# Side-chain substitutions in a nanobody against an Lrp/AsnC regulator

The target is a transcriptional regulator of the Lrp/AsnC family, and the binder is a nanobody (VHH).

Target sequence: MPVDALDTRILRLLLEQPRTSVREYARILGIARGTLQARLDRLERDGVITMAGPALSPAALGHPVLAFVHIEVTQGHLDDVGEELAAIPEIVEAHSITGGGDLLARVVARDAAHLEDVIQQLIRLPEVVRTRTEVALRQRVPHRLLPLVESIGRAAQEPPTTGSRPTPAPGTRPRH

Starting nanobody: EVQLVESGGGLVQAGGSLRLSCVASGIDISDNMVAWYRQPPGNERDWVATIVGELLWYADSVKGRFTVSRDNAKNTLYLQMNSLEPEDTATYYCWDVNDDIWGQGTLVTVSS

This is the structural model for those sequences.
Amino acid sequence: MPVDALDTRILRLLLEQPRTSVREYARILGIARGTLQARLDRLERDGVITMAGPALSPAALGHPVLAFVHIEVTQGHLDDVGEELAAIPEIVEAHSITGGGDLLARVVARDAAHLEDVIQQLIRLPEVVRTRTEVALRQRVPHRLLPLVESIGRAAQEPPTTGSRPTPAPGTRPRH
Amino acid sequence: EVQLVESGGGLVQAGGSLRLSCVASGIDISDNMVAWYRQPPGNERDWVATIVGELLWYADSVKGRFTVSRDNAKNTLYLQMNSLEPEDTATYYCWDVNDDIWGQGTLVTVSS
Repeated sequence: MPVDALDTRILRLLLEQPRTSVREYARILGIARGTLQARLDRLERDGVITMAGPALSPAALGHPVLAFVHIEVTQGHLDDVGEELAAIPEIVEAHSITGGGDLLARVVARDAAHLEDVIQQLIRLPEVVRTRTEVALRQRVPHRLLPLVESIGRAAQEPPTTGSRPTPAPGTRPRH
Repeated sequence: EVQLVESGGGLVQAGGSLRLSCVASGIDISDNMVAWYRQPPGNERDWVATIVGELLWYADSVKGRFTVSRDNAKNTLYLQMNSLEPEDTATYYCWDVNDDIWGQGTLVTVSS
């Protein structure tokens, strides 16, 4: 289940060159195609690789406004409201959350009026008590996973950390 | 009780200025999405401006003439209207979008 060093090399290559063939990936990695296919199958079966299409830009799709909408829901009705959220195309992601809000929705919109319309759809749901909206300003870090995969790869290649130094060459490090 | 109360409307000559206020009670609007709308006589409500946090949006017809501001200590939203035109004549409403609460409106009449 843990990804190993070869797994992270595969994942890194998939992220860097997503439109290349399995044959070409195997060539770059210096492994047999059968070996690569077995690894890809396992990574997919284990849910590390998901069946995702291309990454899309809501802004380029005419929806440059991004908002985070906190939705307070009548106790016991999170599942019902969650299903209603799924019917709203402008909600591109939503989670149940801890703390002061019940649900947090990532909403995209064309402009202020469109965002207002989406919020009104939420408020009109029977079990929604109130909402609060935060509009995103400058994106500081985009959604991306390559640095995480690289970090996992570095840890998989490092020697285990121990409470003692490696055994030195003869005559160099006596320790008691 | 939650409510929004607009004030500051009145009669003004073209080219003049007015400052409208929207005072919230029973809720804190400092983090809410709040909008100004206006309803000209015999017409539907038109969007004027929206504030959410630091972000301000204006309708093209008022951009450069109207300014929205917020005083969080007073739980109050303002609309500064400069260079008023007869076409700005309307009842002005504030709207807390997140709570779906409208004020009762304040009338602005701009004479030519």

Residues are numbered sequentially along each chain, not by an antibody convention. All structures and binding effects described here are computed predictions, and none is an experimental result.

The site combines a helix with part of a sheet. The target's helix, preceded by the loop residue D111, presents A112, A113, L115, E116, I119, Q120 and I123. Its strands contribute V65, R130 through T133, and V135.

In the starting complex, the binder's Y37 and T50 hydrogen-bond to E116, while M33, W95, V97 and D100 rest against the helix. Its CDR2 residues V52, L55 and W57 gather around V135, and N98 of CDR3 lies along the strand at T131. Each design is compared with its parent, the best sequence up to that point.

## Design 1: N98G

N98G ranks lower than the starting nanobody. The binder's N98 pairs backbone to backbone with the target's T131, makes further hydrogen bonds to T131 and T133, and packs against T131 and R132. Glycine removes the side-chain amide and loosens the loop, either of which could account for the loss. The variant has no reliable pose in which to check.

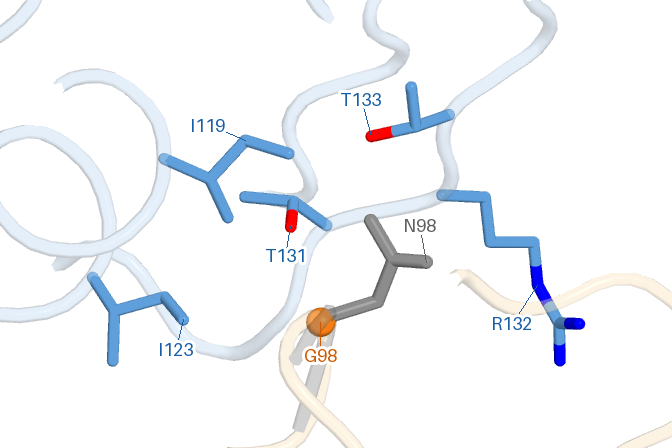
N98G near the target's T131, R132 and T133, with the old side chain in gray, the new one in orange and target residues in blue. Each close-up shows one of several predicted models, with close polar atoms joined by dashes; the description keeps to bonds found in a majority of the models.

## Design 2: W57D

W57D ranks far worse. In the parent, the binder's tryptophan covers the target's V65, A112 and V135. A small, charged aspartate cannot bury these nonpolar groups in the same way, and here nothing appears to compensate, although the bound arrangement is uncertain.

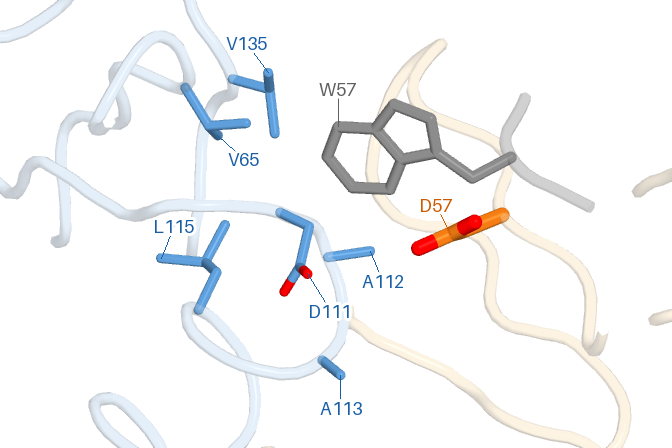
W57D among the target's V65, D111, A112 and V135.

## Design 3: D31E, V52H and D99N

Together, D31E, V52H and D99N are computed to be unfavorable, and their complex is poorly defined. The binder's D31 only grazes the target's R132 and T133, and D99 is similarly peripheral near I123, R130 and T131. V52 packs directly against V135, so the larger, more polar histidine is a plausible cause, but the three effects cannot be separated.

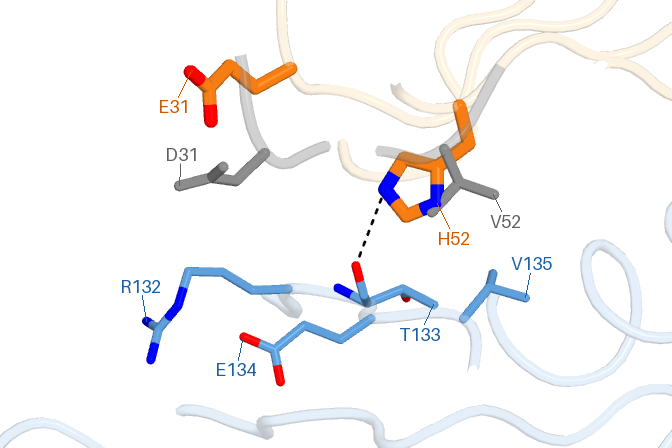
V52H and D31E beside the target strand from R132 to V135.

## Design 4: M33L

M33L is predicted to destabilize the complex. The methionine, in CDR1, reaches the target's L115 and E116 on the helix and T133 on the strand. Leucine is also nonpolar but is shorter and branched, so it may fit less well among this parent's side chains. No dependable pose is available to confirm this.

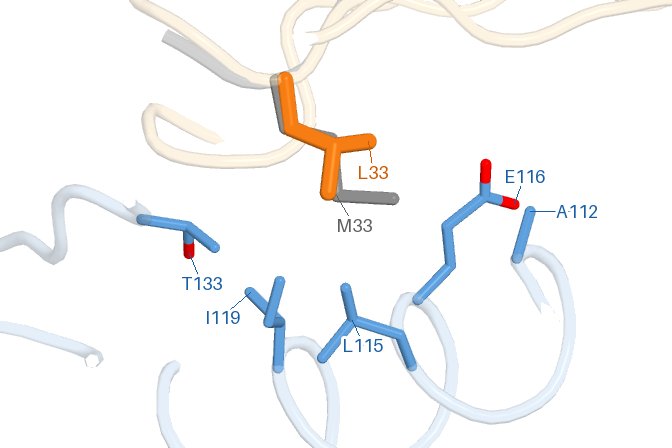
M33L with the target's L115, E116 and T133.

## Design 5: A35G

A35G ranks much lower and leaves the binding mode unresolved. The binder's A35 makes only glancing contact with the target's E116, too little to explain the size of the effect. Glycine may instead weaken the local nanobody structure that supports neighboring interface residues.

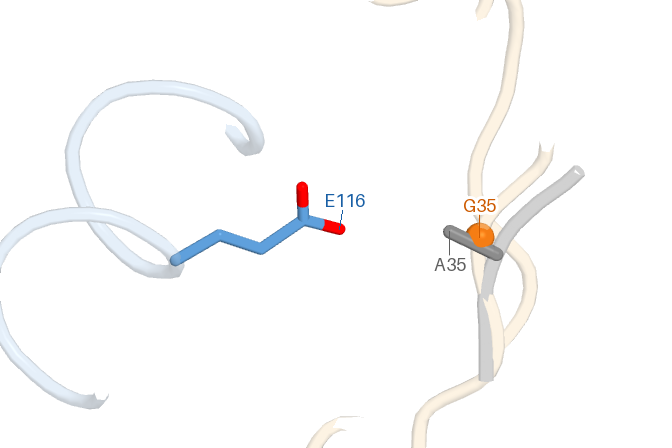
A35G and the target's E116.

## Design 6: D31G

D31G leaves the ranking essentially unchanged and is not kept. Like the aspartate, the glycine only brushes the target's R132 and T133. Nearby, the binder's M33 trades contact with T133 for contact with A112. The acidic group at position 31 seems to contribute little, despite the neighboring arginine.

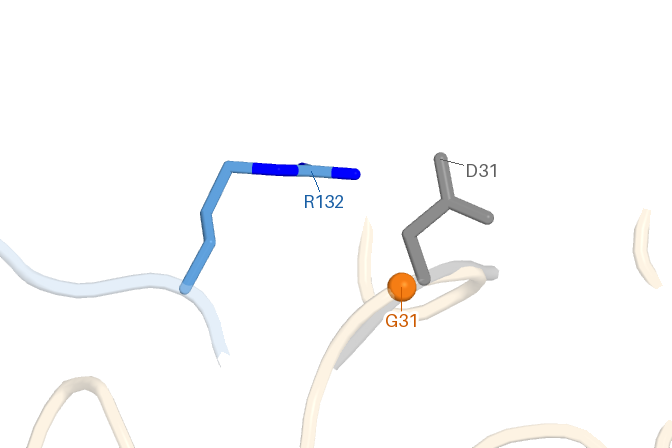
D31G next to the target's R132.

## Design 7: V52I, N98H and D100A

The combination of V52I, N98H and D100A ranks far worse, with no clear docking arrangement. Isoleucine adds bulk against the target's V135, histidine replaces the amide beside T131 and T133 with a ring, and alanine shortens the side chain that meets I123. Any of these could disturb the fit.

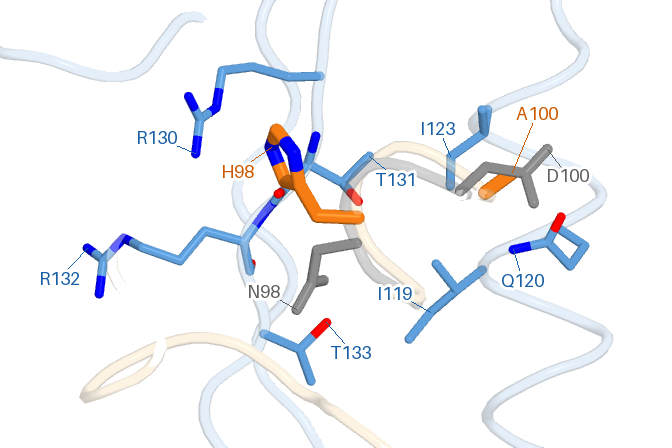
N98H and D100A, overlaid on the parent's pose, near the target's I123, T131, R132 and T133.

## Design 8: M33L, V34L and W57D

M33L, V34L and W57D together rank far better, and this design becomes the parent. The binder's L33 keeps the contacts with the target's L115 and E116 but no longer reaches T133. Position 34 has no consistent target contact as either valine or leucine.

D57 takes on a different role from the tryptophan. It gives up V65 and V135, lies against D111, A112 and A113, and hydrogen-bonds to the backbone of A112 and A113. The first turn of a helix exposes backbone NH groups that suit a carboxylate, which may outweigh repulsion from D111. Elsewhere in the binder, Y37 gains a hydrogen bond to Q120, W47 meets A113 and T50 meets A112, while W95 loses contact with E116.

M33L and W57D each rank worse alone, so their effects depend on context. V34L may adjust the nanobody's internal packing to accommodate them, but no design isolates its contribution.

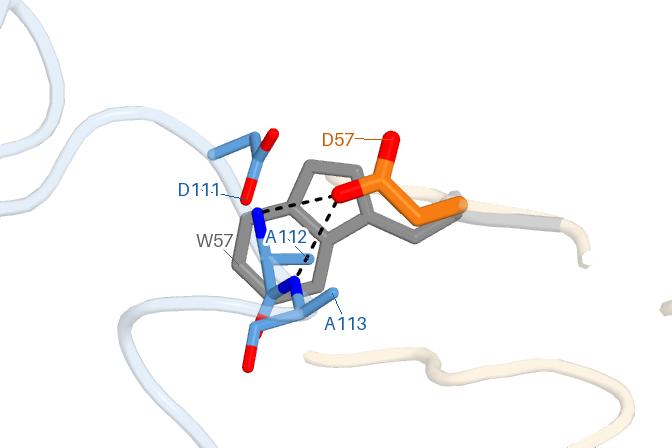
W57D beside the target's D111, A112 and A113, with the earlier binder overlaid on the variant's pose.

## Design 9: V52Y

V52Y is computed to be strongly unfavorable. The binder's valine provides compact, nonpolar contact with the target's V135. A tyrosine ring probably needs more room than this junction allows, though the variant cannot be placed with confidence.

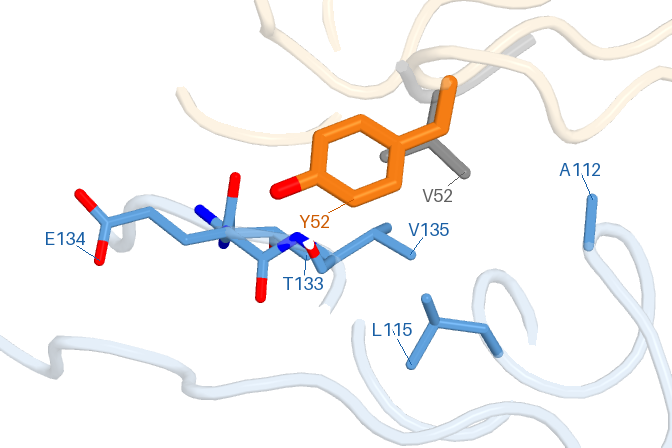
V52Y, overlaid on the parent's pose, near the target's L115, T133 and V135.

## Design 10: T50N, L55Y and N98E

With T50N, L55Y and N98E, the nanobody ranks much lower and has no trustworthy pose. In the parent, T50 packs against the target's A112 and hydrogen-bonds to E116, L55 covers V65 and V135, and N98 bonds to T131 and T133. The substitutions alter a hydrogen-bond donor, enlarge a nonpolar contact and introduce a charge at the strand. Their individual costs are unknown.

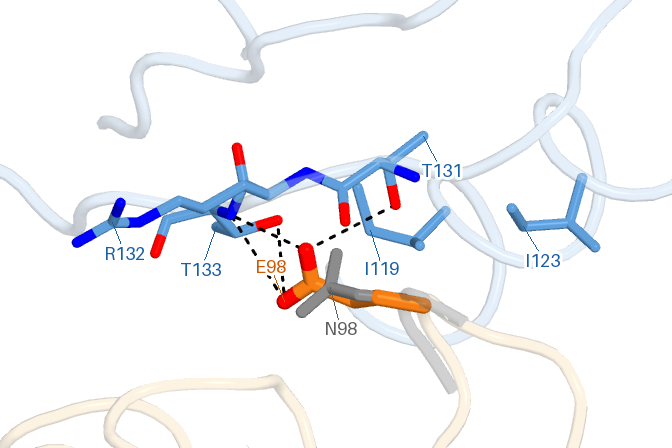
N98E alongside the target's T131, R132 and T133.

## Design 11: N98G

On the current parent, N98G is predicted to stabilize the complex and is carried forward. The binder's G98 keeps the backbone hydrogen bond with the target's T131 while giving up the asparagine's other contacts. N32 now hydrogen-bonds to the T131 backbone, and V52 extends its packing to L115 and T133.

Removing the side chain may let neighboring loops settle against the strand. Since the same substitution ranks lower in design 1, this benefit appears to depend on the arrangement established in design 8.

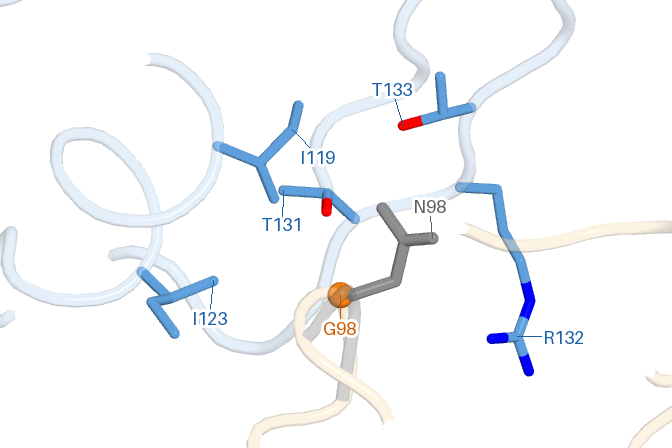
N98G with the target's T131, R132 and T133.

## Design 12: L55D

L55D ranks far worse, and its placement on the target is uncertain. The binder's leucine covers the target's V65 and V135, which offer a carboxylate no side-chain hydrogen bonds. Aspartate would lose nonpolar contact and pay to shed water, apparently without the backbone partners available to D57.

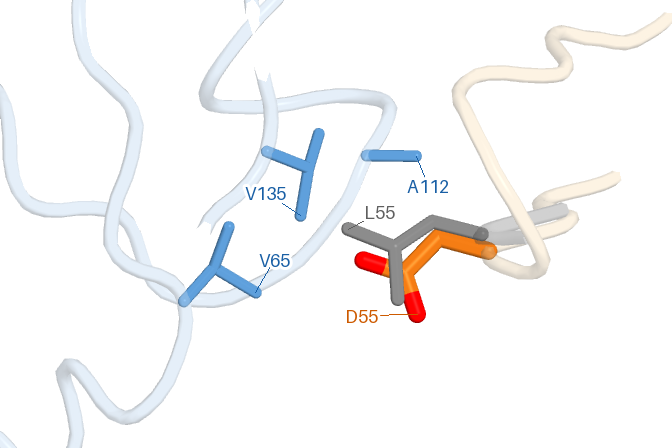
L55D, overlaid on the parent's pose, facing the target's V65, A112 and V135.

## Design 13: L33F, D96E and G98A

L33F, D96E and G98A are jointly predicted to destabilize the complex greatly, and no convincing pose emerges. Phenylalanine may crowd the target's L115 and E116, while alanine's methyl group may hinder the backbone pairing with T131. The binder's D96 has no persistent target contact, so any effect of lengthening it may be indirect.

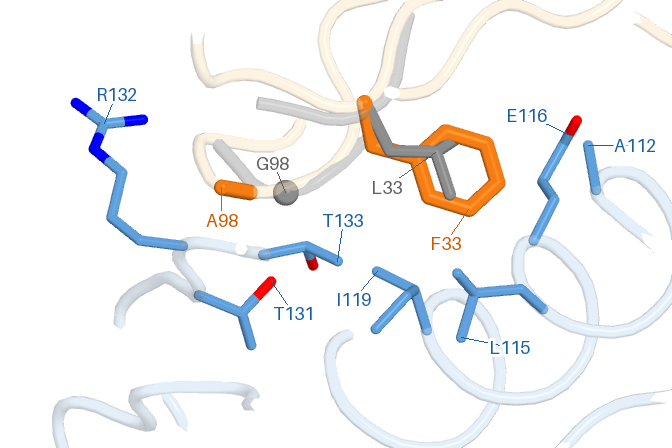
L33F and G98A, overlaid on the parent's pose, near the target's L115, E116 and T131.

## Design 14: I27G

I27G ranks about level with the parent and is not adopted. Neither residue at this CDR1 position contacts the target consistently. The hydrogen bond from the binder's N32 to the target's T131 backbone disappears, suggesting that it is not essential.

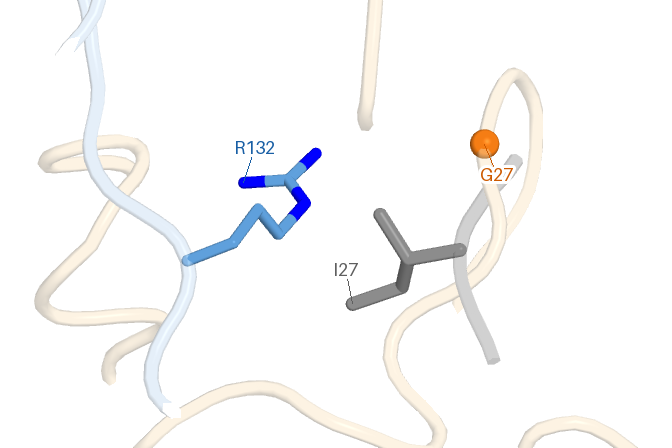
I27G shown with the target's R132.

## Design 15: L56V, V97Y and G98T

L56V, V97Y and G98T rank far lower as a set and give no well-defined complex. The binder's L56 is only in marginal contact with the target's A112, whereas V97 packs against E116 and I119 and G98 pairs with T131. Added bulk at these adjacent CDR3 positions is a plausible cause, although no single substitution can be blamed.

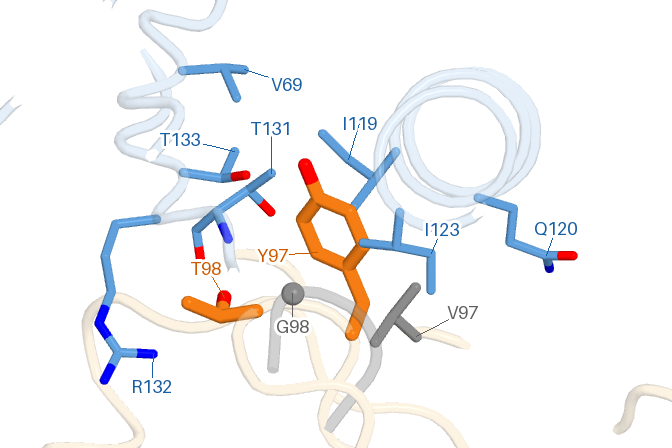
V97Y and G98T, overlaid on the parent's pose, near the target's I119, Q120, I123 and T131.

## What the target favors

The best overall is design 11, which carries M33L, V34L, W57D and N98G. It ranks far better than the starting nanobody, and its interface is predicted with confidence.

Final sequence: EVQLVESGGGLVQAGGSLRLSCVASGIDISDNLLAWYRQPPGNERDWVATIVGELLDYADSVKGRFTVSRDNAKNTLYLQMNSLEPEDTATYYCWDVGDDIWGQGTLVTVSS

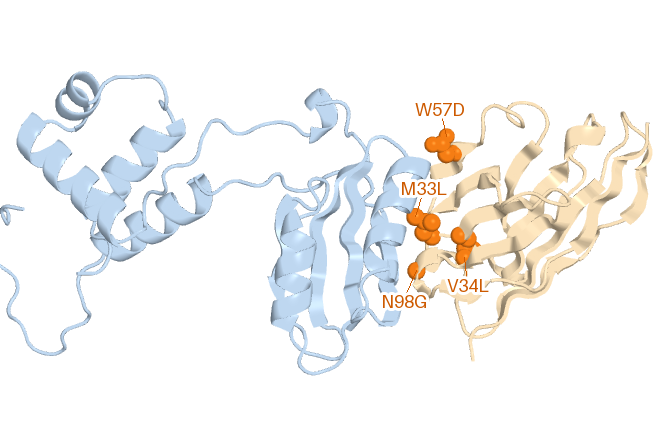
The whole final complex, with the target in pale blue, the binder in pale orange and side chains that differ from the start as orange spheres.

Along the target's helix, the predictions favor hydrogen-bond donors for E116 and Q120, supplied by Y37 and T50, surrounded by nonpolar packing. The binder's L33 meets L115, V97 meets I119, W47 meets A113, and W95 and D100 meet I123. At the start of the helix, D57 accepts a hydrogen bond from the A113 backbone, an arrangement favored only in the company of L33 and L34.

On the sheet, the predictions favor aliphatic side chains at binder positions 52 and 55, covering the target's V135 and V65. In this background, glycine at 98 suits the backbone pairing with T131, and D99 forms a salt bridge with R130. Binder positions 27 and 31 each tolerate glycine in the parent tested.

The substitutions to avoid, by these predictions, are a large ring at 52, an acidic side chain at 55 and glycine at 35. Bulkier residues at 33, 97 and 98 also look unfavorable, though that evidence comes only from combinations. Outcomes at 33, 57 and 98 differ with the surrounding sequence, so each substitution is best judged together with its neighbors.